User: What surface does this antibody Fv cover on PqqD, the pyrroloquinoline quinone biosynthesis peptide chaperone from Alphaproteobacteria?

Target: MSAVPRFKRGVKFRFDTVRDVWIILAPEKLFMPDEIAVEILKLVDGARTTDSIVDDLACRFDAPRETIANDVVAVLEDLSLRGAIQL

Starting binder: VH: EVQLVESGGGLVKPGGSLRLSCAASGFTFSLSIMHWVRQAPGKGLEWVSSITGIAGRTYYADSVKGRFTISRDNSGNSLFLQMNSLRVEDTAVYYCARKSRFVIELTPDDYFFNWGQGTLVTVSS VL: QSVLTQTPSASGTPGQRVTISCSGSRSERGYLSAYWFQQFPGAAPQLLIYRNRPRPSGVPARFSGSKSDTSASLAISGLRSEDEAHYYCAAYDISRREFVFGGGTKVTVL

Co-folded model of the target and the binder:
Amino acid sequence: MSAVPRFKRGVKFRFDTVRDVWIILAPEKLFMPDEIAVEILKLVDGARTTDSIVDDLACRFDAPRETIANDVVAVLEDLSLRGAIQL
Amino acid sequence: EVQLVESGGGLVKPGGSLRLSCAASGFTFSLSIMHWVRQAPGKGLEWVSSITGIAGRTYYADSVKGRFTISRDNSGNSLFLQMNSLRVEDTAVYYCARKSRFVIELTPDDYFFNWGQGTLVTVSS
Amino acid sequence: QSVLTQTPSASGTPGQRVTISCSGSRSERGYLSAYWFQQFPGAAPQLLIYRNRPRPSGVPARFSGSKSDTSASLAISGLRSEDEAHYYCAAYDISRREFVFGGGTKVTVL
């Protein structure tokens, strides 16, 4: 949980006004994250550790830390496997 | 195309057991959160249970905790619901449902949530 | 009490606008986005609106969604006889890790 996640070079996370949703724009493809993944990705800045992201979200959502940690780890690992995030 | 096909419904006596299956195709099953949602005759939709993708963490409605067990076989693209100690109030159509975390734009019919056709469970003497 | 509350019924004549509301009084627990489902008798529910506003391909533009802090709405403009169905809202409750469904709204076309 000490990793510092960051978007890979050429990958953008932004709000798409045409689709009215947040998107991850990669060189060859576009991902549309769900509502929970969006909140996680808003905290991926190349400076926060995974633990810090979990702490922030657990506090904001008034939710058990373990529940938030499971979501954060799952989202970041999925995006790492898809080539969007470096851990 | 995302497809979810439930099976295993039927008639069972109170106190009995039944195992539901859901065959999934058209998406990366191991990365999706899977759900069972039920609908009693003439009633609304009721969430029953969920299981996360790779980690396989499970969650249950209070009404079914201790009696129902959700599981998945990621290599076989299958979702299961083991229902024990069945009660008359468990009578419902049981739907398999999928929630994705991410949608790739070129995947047709993938808008974060998909339903199966349902399978009927009747608990009666 | 943490369930989503929907009006049980709504009606209109062809061509009218019908609005269905969906509210949760405990939204501070992370109801992030609303989904709307249409269900015809004897059929499975079908996705109508995802993430508050967008429509899946093939859903007519006369269906529109909106959301405030604790409330979501589905509007059907240009009501047609084929719109007679049950409509359910749902939201993901992050603290409980479950979908919460509204009780459903029966829309009748007069």

Advisor: It covers the strand around F31, the acidic pair D34 and E35, the loop at F61 and the helix running through D71 and D78. All structures and binding effects here are computed, not measured. Binder residues carry HC (heavy chain) or LC (light chain), and unprefixed residues belong to the target. Numbering is sequential along each chain.

User: Does HC L to Y at position 31, with LC P to L at 54, make the binder stickier?

Advisor: No, it is predicted to be about equally sticky. HC Y31 keeps the contact with D78 and reaches L81, and LC L54 settles against V21, which proline only grazes. Losing the LC R51 salt bridge to E35 may offset these gains. The starting sequence remains the working design.

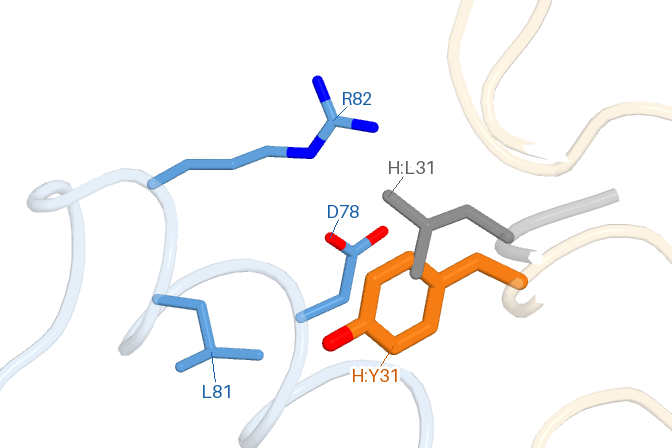
HC L to Y at position 31 near D78, L81 and R82, with the old side chain gray, the new orange and target residues blue. In every panel, a dashed line is a polar contact in that particular model; the description keeps to bonds found in a majority of the models.

User: What would you expect from LC L to N at position 32, S to G at 33 and R to S at 51?

Advisor: Expect weaker binding, likely. All three original residues touch E35, with LC R51 forming a salt bridge and LC L32 also meeting F61. Removing that charge and bulk plausibly hurts, but the mutant cannot be placed reliably, so its contacts are unknown. It is dropped.

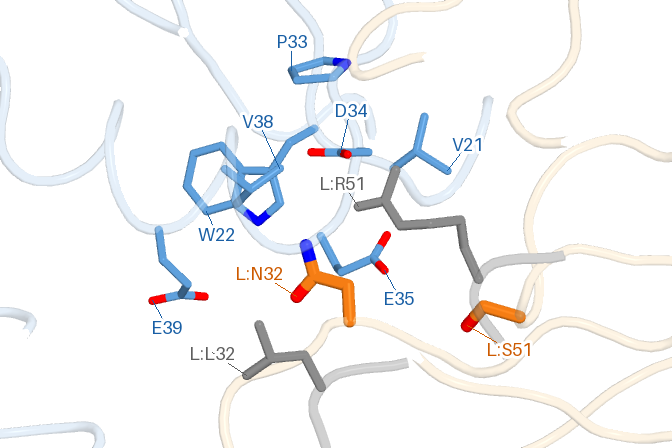
LC R to S at position 51 and L to N at 32, near P33, D34 and E35.

User: Your verdict on HC I to V at position 54 with HC F to L at 102: tighter, looser or the same?

Advisor: Tighter, by prediction. In CDR-H3, HC F102 lies against P33, A37, D78 and L79. Leucine keeps P33 and L79, trading the others for F31 and R82, so a smaller, flexible hydrophobe may fit better between strand and helix. HC 54 makes no steady contact either way, though its contribution cannot be excluded. Both mutations enter the working design.

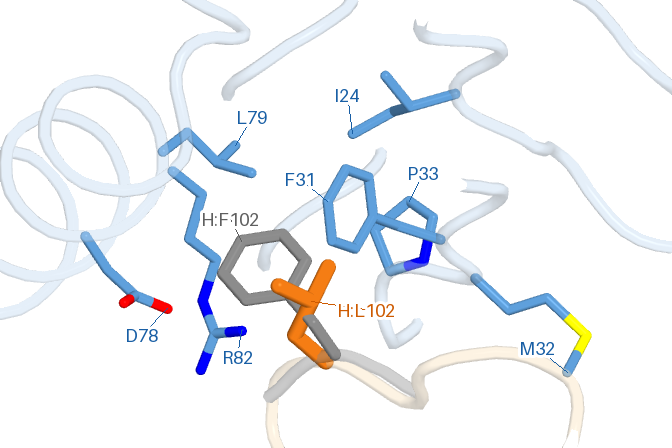
HC F to L at position 102 among F31, P33, L79 and R82.

User: Is it stickier with HC E to Y at position 105 and LC R to Y at 53?

Advisor: No, the prediction is less sticky. HC Y105 retains the backbone hydrogen bond to L30, and the tyrosines touch R19 and D20 respectively. Neutral rings cannot replace the original salt bridges to those residues, which probably explains the decline. Neither mutation stays.

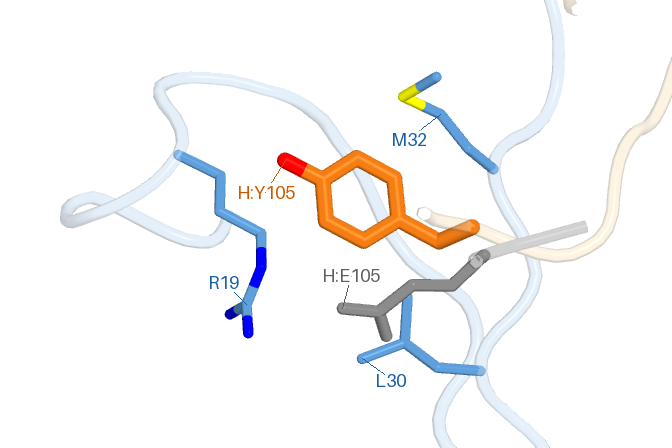
HC E to Y at position 105 beside R19, L30 and M32.

User: What should I expect from HC G to S at position 53, HC L to I at 102 and LC Y to L at 35?

Advisor: Expect much weaker binding, probably. Leucine cannot make the hydrogen bond from LC Y35 to E35, and isoleucine reshapes a central hydrophobic contact, while HC G53 has no steady contact to lose. Without a trustworthy pose, the cause stays open. The working design stands.

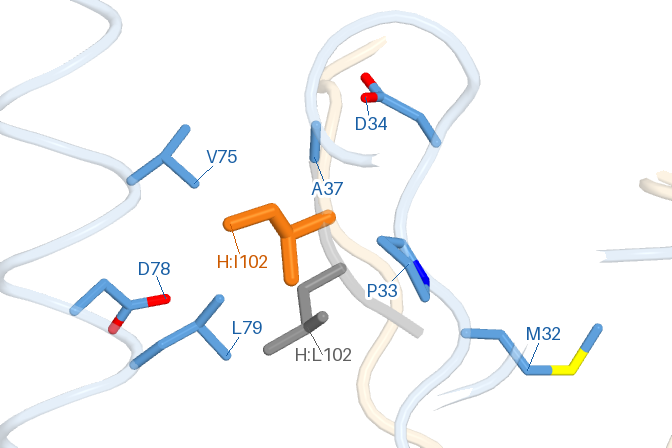
HC L to I at position 102 near P33, A37 and L79.

User: Tighter, looser or the same for LC S to G at position 33 and P to R at 54?

Advisor: Looser, as modelled. LC R54 swaps proline's contact with D20 for a hydrogen bond to the R19 backbone. Meanwhile E35 loses its contact with LC 33, its packing with LC R51 and its salt bridge to HC K99, possibly the greater cost. Both are discarded.

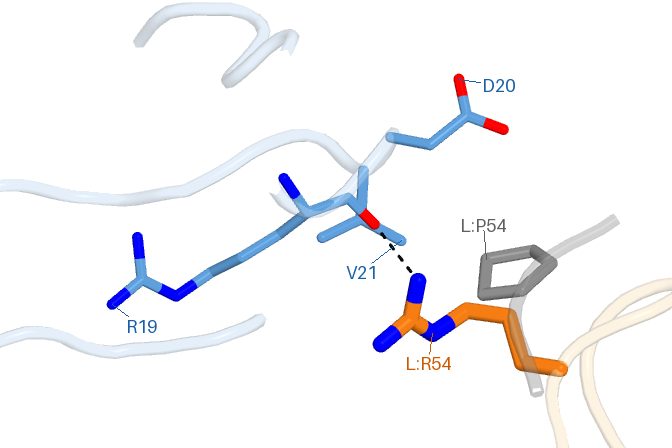
LC P to R at position 54 beside R19, D20 and V21.

User: Do HC L to V at position 31, T to S at 52 and L to I at 102 make it stickier?

Advisor: No, far less sticky in the prediction. Beforehand, HC L31 only brushes D78 and R82, HC T52 has no steady partner, and HC L102 is well engaged. The mutant's placement is too uncertain for contacts to explain the fall, and it is set aside.

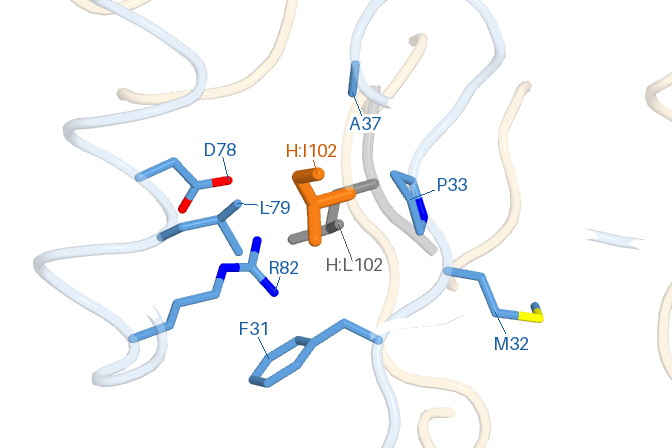
HC L to I at position 102 among F31, P33, L79 and R82.

User: What would you expect from HC T to P at position 28 with L to I at 102?

Advisor: Expect weaker binding, likely. HC I102 keeps F31, P33 and L79 but loses R82, which HC P28 merely skims. The HC K99 salt bridge to E35 and the LC L32 contact with F61 also go, suggesting a wider disturbance. Nothing carries forward.

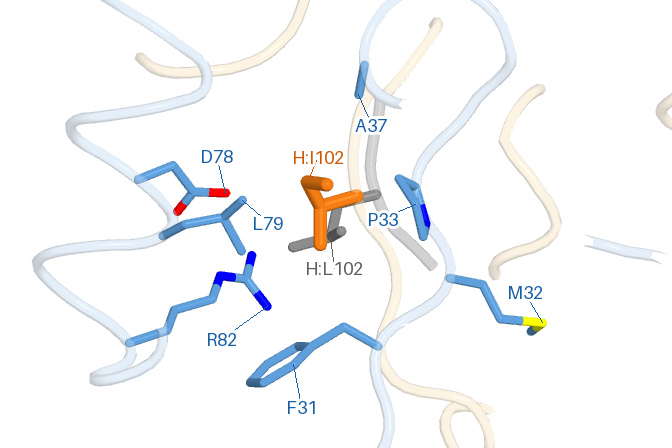
HC L to I at position 102 near F31, L79 and R82.

User: And your verdict on HC L to V at position 31 with L to I at 102?

Advisor: Predicted looser. HC V31 only grazes D78, HC I102 again loses R82, and LC R51 lets go of E35. Isoleucine, which branches nearer the backbone, is common to these recent declines, but it never appears alone. The working design keeps both leucines.

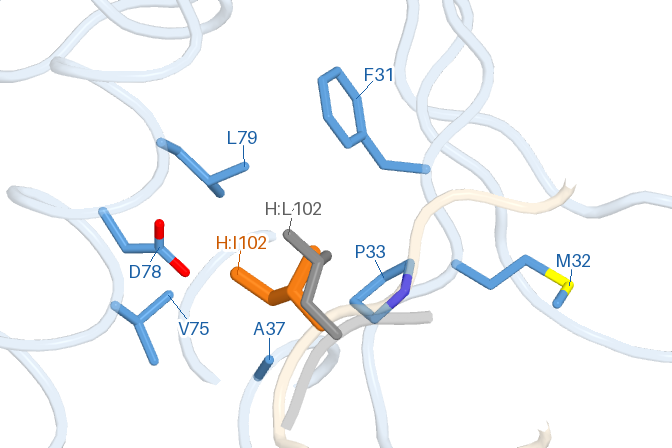
HC L to I at position 102 near F31, P33 and L79.

User: Does HC R to L at position 57 with I to V at 104 make it stickier?

Advisor: Yes, it is predicted to be stickier. HC 57 gives up a salt bridge to E66 and rests against T67, while HC A55 gains contact with N70. HC V104 still meets F31 with one carbon fewer. A closer fit of CDR-H2 along the helix may outweigh the lost charge pair and some lost LC contacts. Both join the working design.

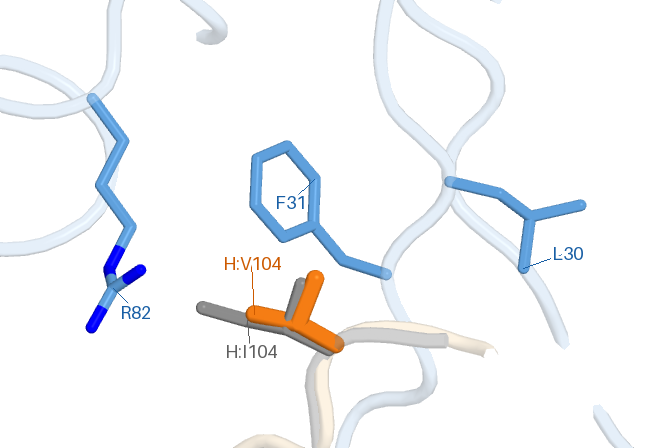
HC I to V at position 104 beside L30, F31 and R82.

User: What do you expect from HC T to P at position 28 and G to S at 53?

Advisor: Expect weaker binding, probably. Neither original residue has a steady contact. HC P28 brushes R82, HC S53 forms a backbone hydrogen bond to N70, and neighboring residues gain helix contacts, so the contacts do not explain the result. The pair is dropped.

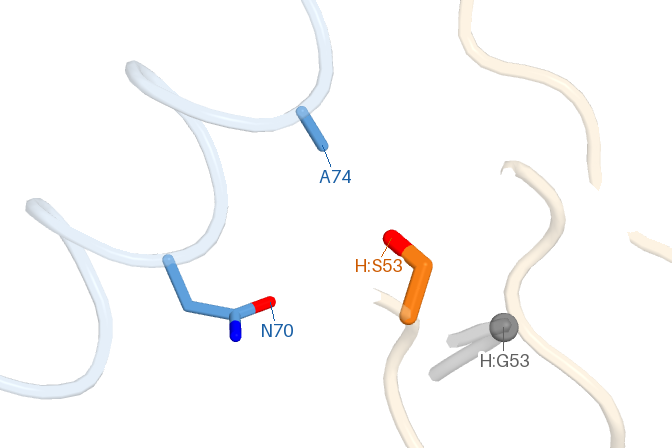
HC G to S at position 53 near N70 and A74.

User: Tighter, looser or the same with HC A to S at position 55, LC R to I at 29 and LC I to H at 94?

Advisor: Much looser, by prediction. HC S55 turns its contact with N70 into a hydrogen bond, and LC 29 has no steady partner before or after. LC 94 in CDR-L3 leaves F61 for E35 and I36, so polar histidine may suit that hydrophobic spot poorly. None is kept.

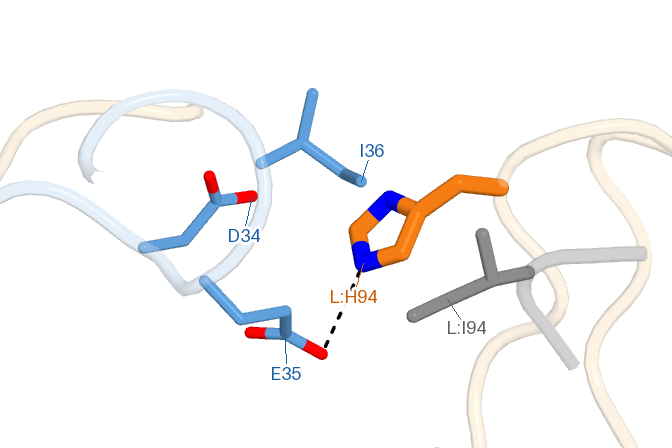
LC I to H at position 94 near D34, E35 and I36, with the old binder overlaid on the new pose.

User: Is it stickier with LC Y to R at position 31 and S to E at 95?

Advisor: No, it is modelled as less sticky. LC 31 loses E39, and LC 95 trades F61 for a salt bridge to R60. That may not repay the central losses: HC R101's salt bridge to D34 and HC F112's contacts with P33 and D34. The working design is unchanged.

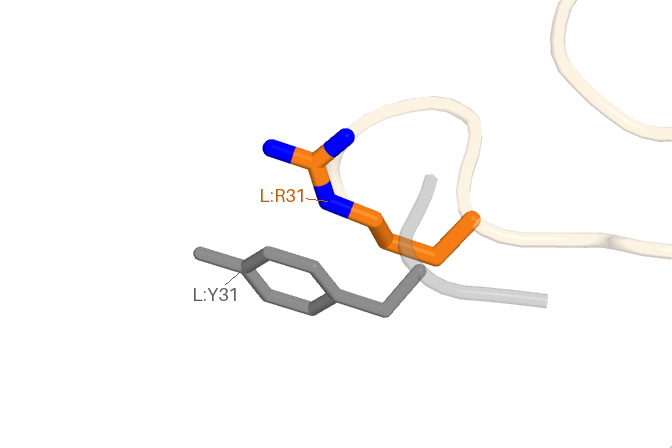
LC Y to R at position 31, with the old binder overlaid on the new pose and no target residue close enough to draw.

User: What would you expect from LC Y to N at position 31, I to W at 94 and R to V at 97?

Advisor: Expect stronger binding, probably. Where isoleucine meets only F61, LC W94 spans I36, F61, A63 and I68 and hydrogen bonds to D71. LC 97 surrenders its salt bridge to D71 and most of its contact with T67, and LC 31 loses E39. Tryptophan's broad ring and donor NH plausibly drive the gain, though no mutant isolates it. All three enter the working design.

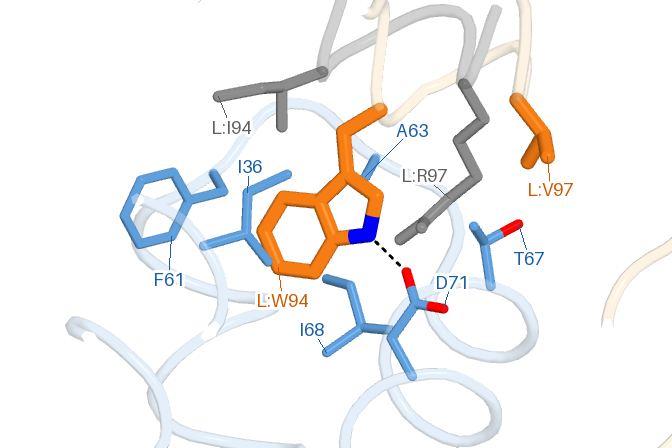
LC I to W at position 94 and R to V at 97 among I36, F61, T67 and D71, with the old binder overlaid on the new pose.

User: Your verdict on HC G to S at position 53 with L to I at 102?

Advisor: Tighter, as predicted here. HC 53 loses a backbone hydrogen bond to N70, but HC 102 trades D78 for F31, keeps P33 and L79, and gains a backbone hydrogen bond to R82. Both mutations appear in earlier unfavorable mutants, so their effect seems to depend on the surrounding sequence. Both are kept.

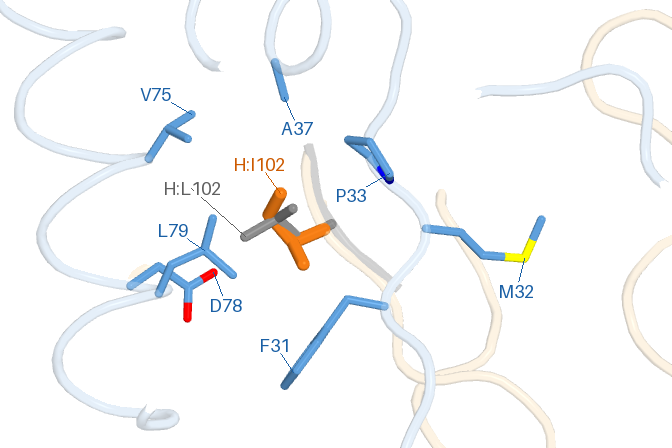
HC L to I at position 102 among F31, P33 and L79.

User: Which design is best overall, and what does this target want?

Advisor: That last mutant, predicted to bind far better than the start, with a confidently modelled interface.

Final binder: VH: EVQLVESGGGLVKPGGSLRLSCAASGFTFSLSIMHWVRQAPGKGLEWVSSITSVAGLTYYADSVKGRFTISRDNSGNSLFLQMNSLRVEDTAVYYCARKSRIVVELTPDDYFFNWGQGTLVTVSS VL: QSVLTQTPSASGTPGQRVTISCSGSRSERGNLSAYWFQQFPGAAPQLLIYRNRPRPSGVPARFSGSKSDTSASLAISGLRSEDEAHYYCAAYDWSRVEFVFGGGTKVTVL

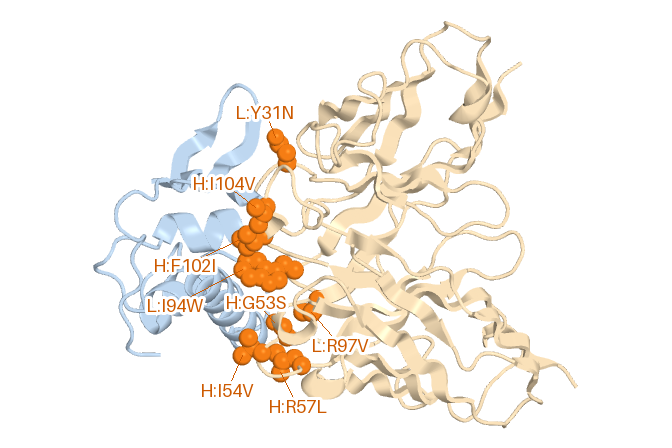
The whole final complex, target pale blue and binder pale orange, with side chains changed from the start as orange spheres.

The predictions favor a CDR-H3 that pairs its backbone with the target strand, through HC R101, V103 and E105. They favor positive charges at HC 99 and 101 for D34, with the arginine also reaching D71, and negative ones at HC 105 and 109 for R19 and R82. Aliphatic side chains suit HC 102 and 104 near F31, and HC F112 covers M32 through D34.

On the flanks, they favor tryptophan at LC 94 between I36, F61 and I68, and hydrogen bonds from HC T52 and Y59 to N70 and T67. The salt bridges from HC 57 and LC 97 appear dispensable.

They disfavor mutants that strip several E35 contacts at once, replace both charges facing R19 and D20, or carry histidine at LC 94. Every mutant combines mutations, so these preferences remain inferences.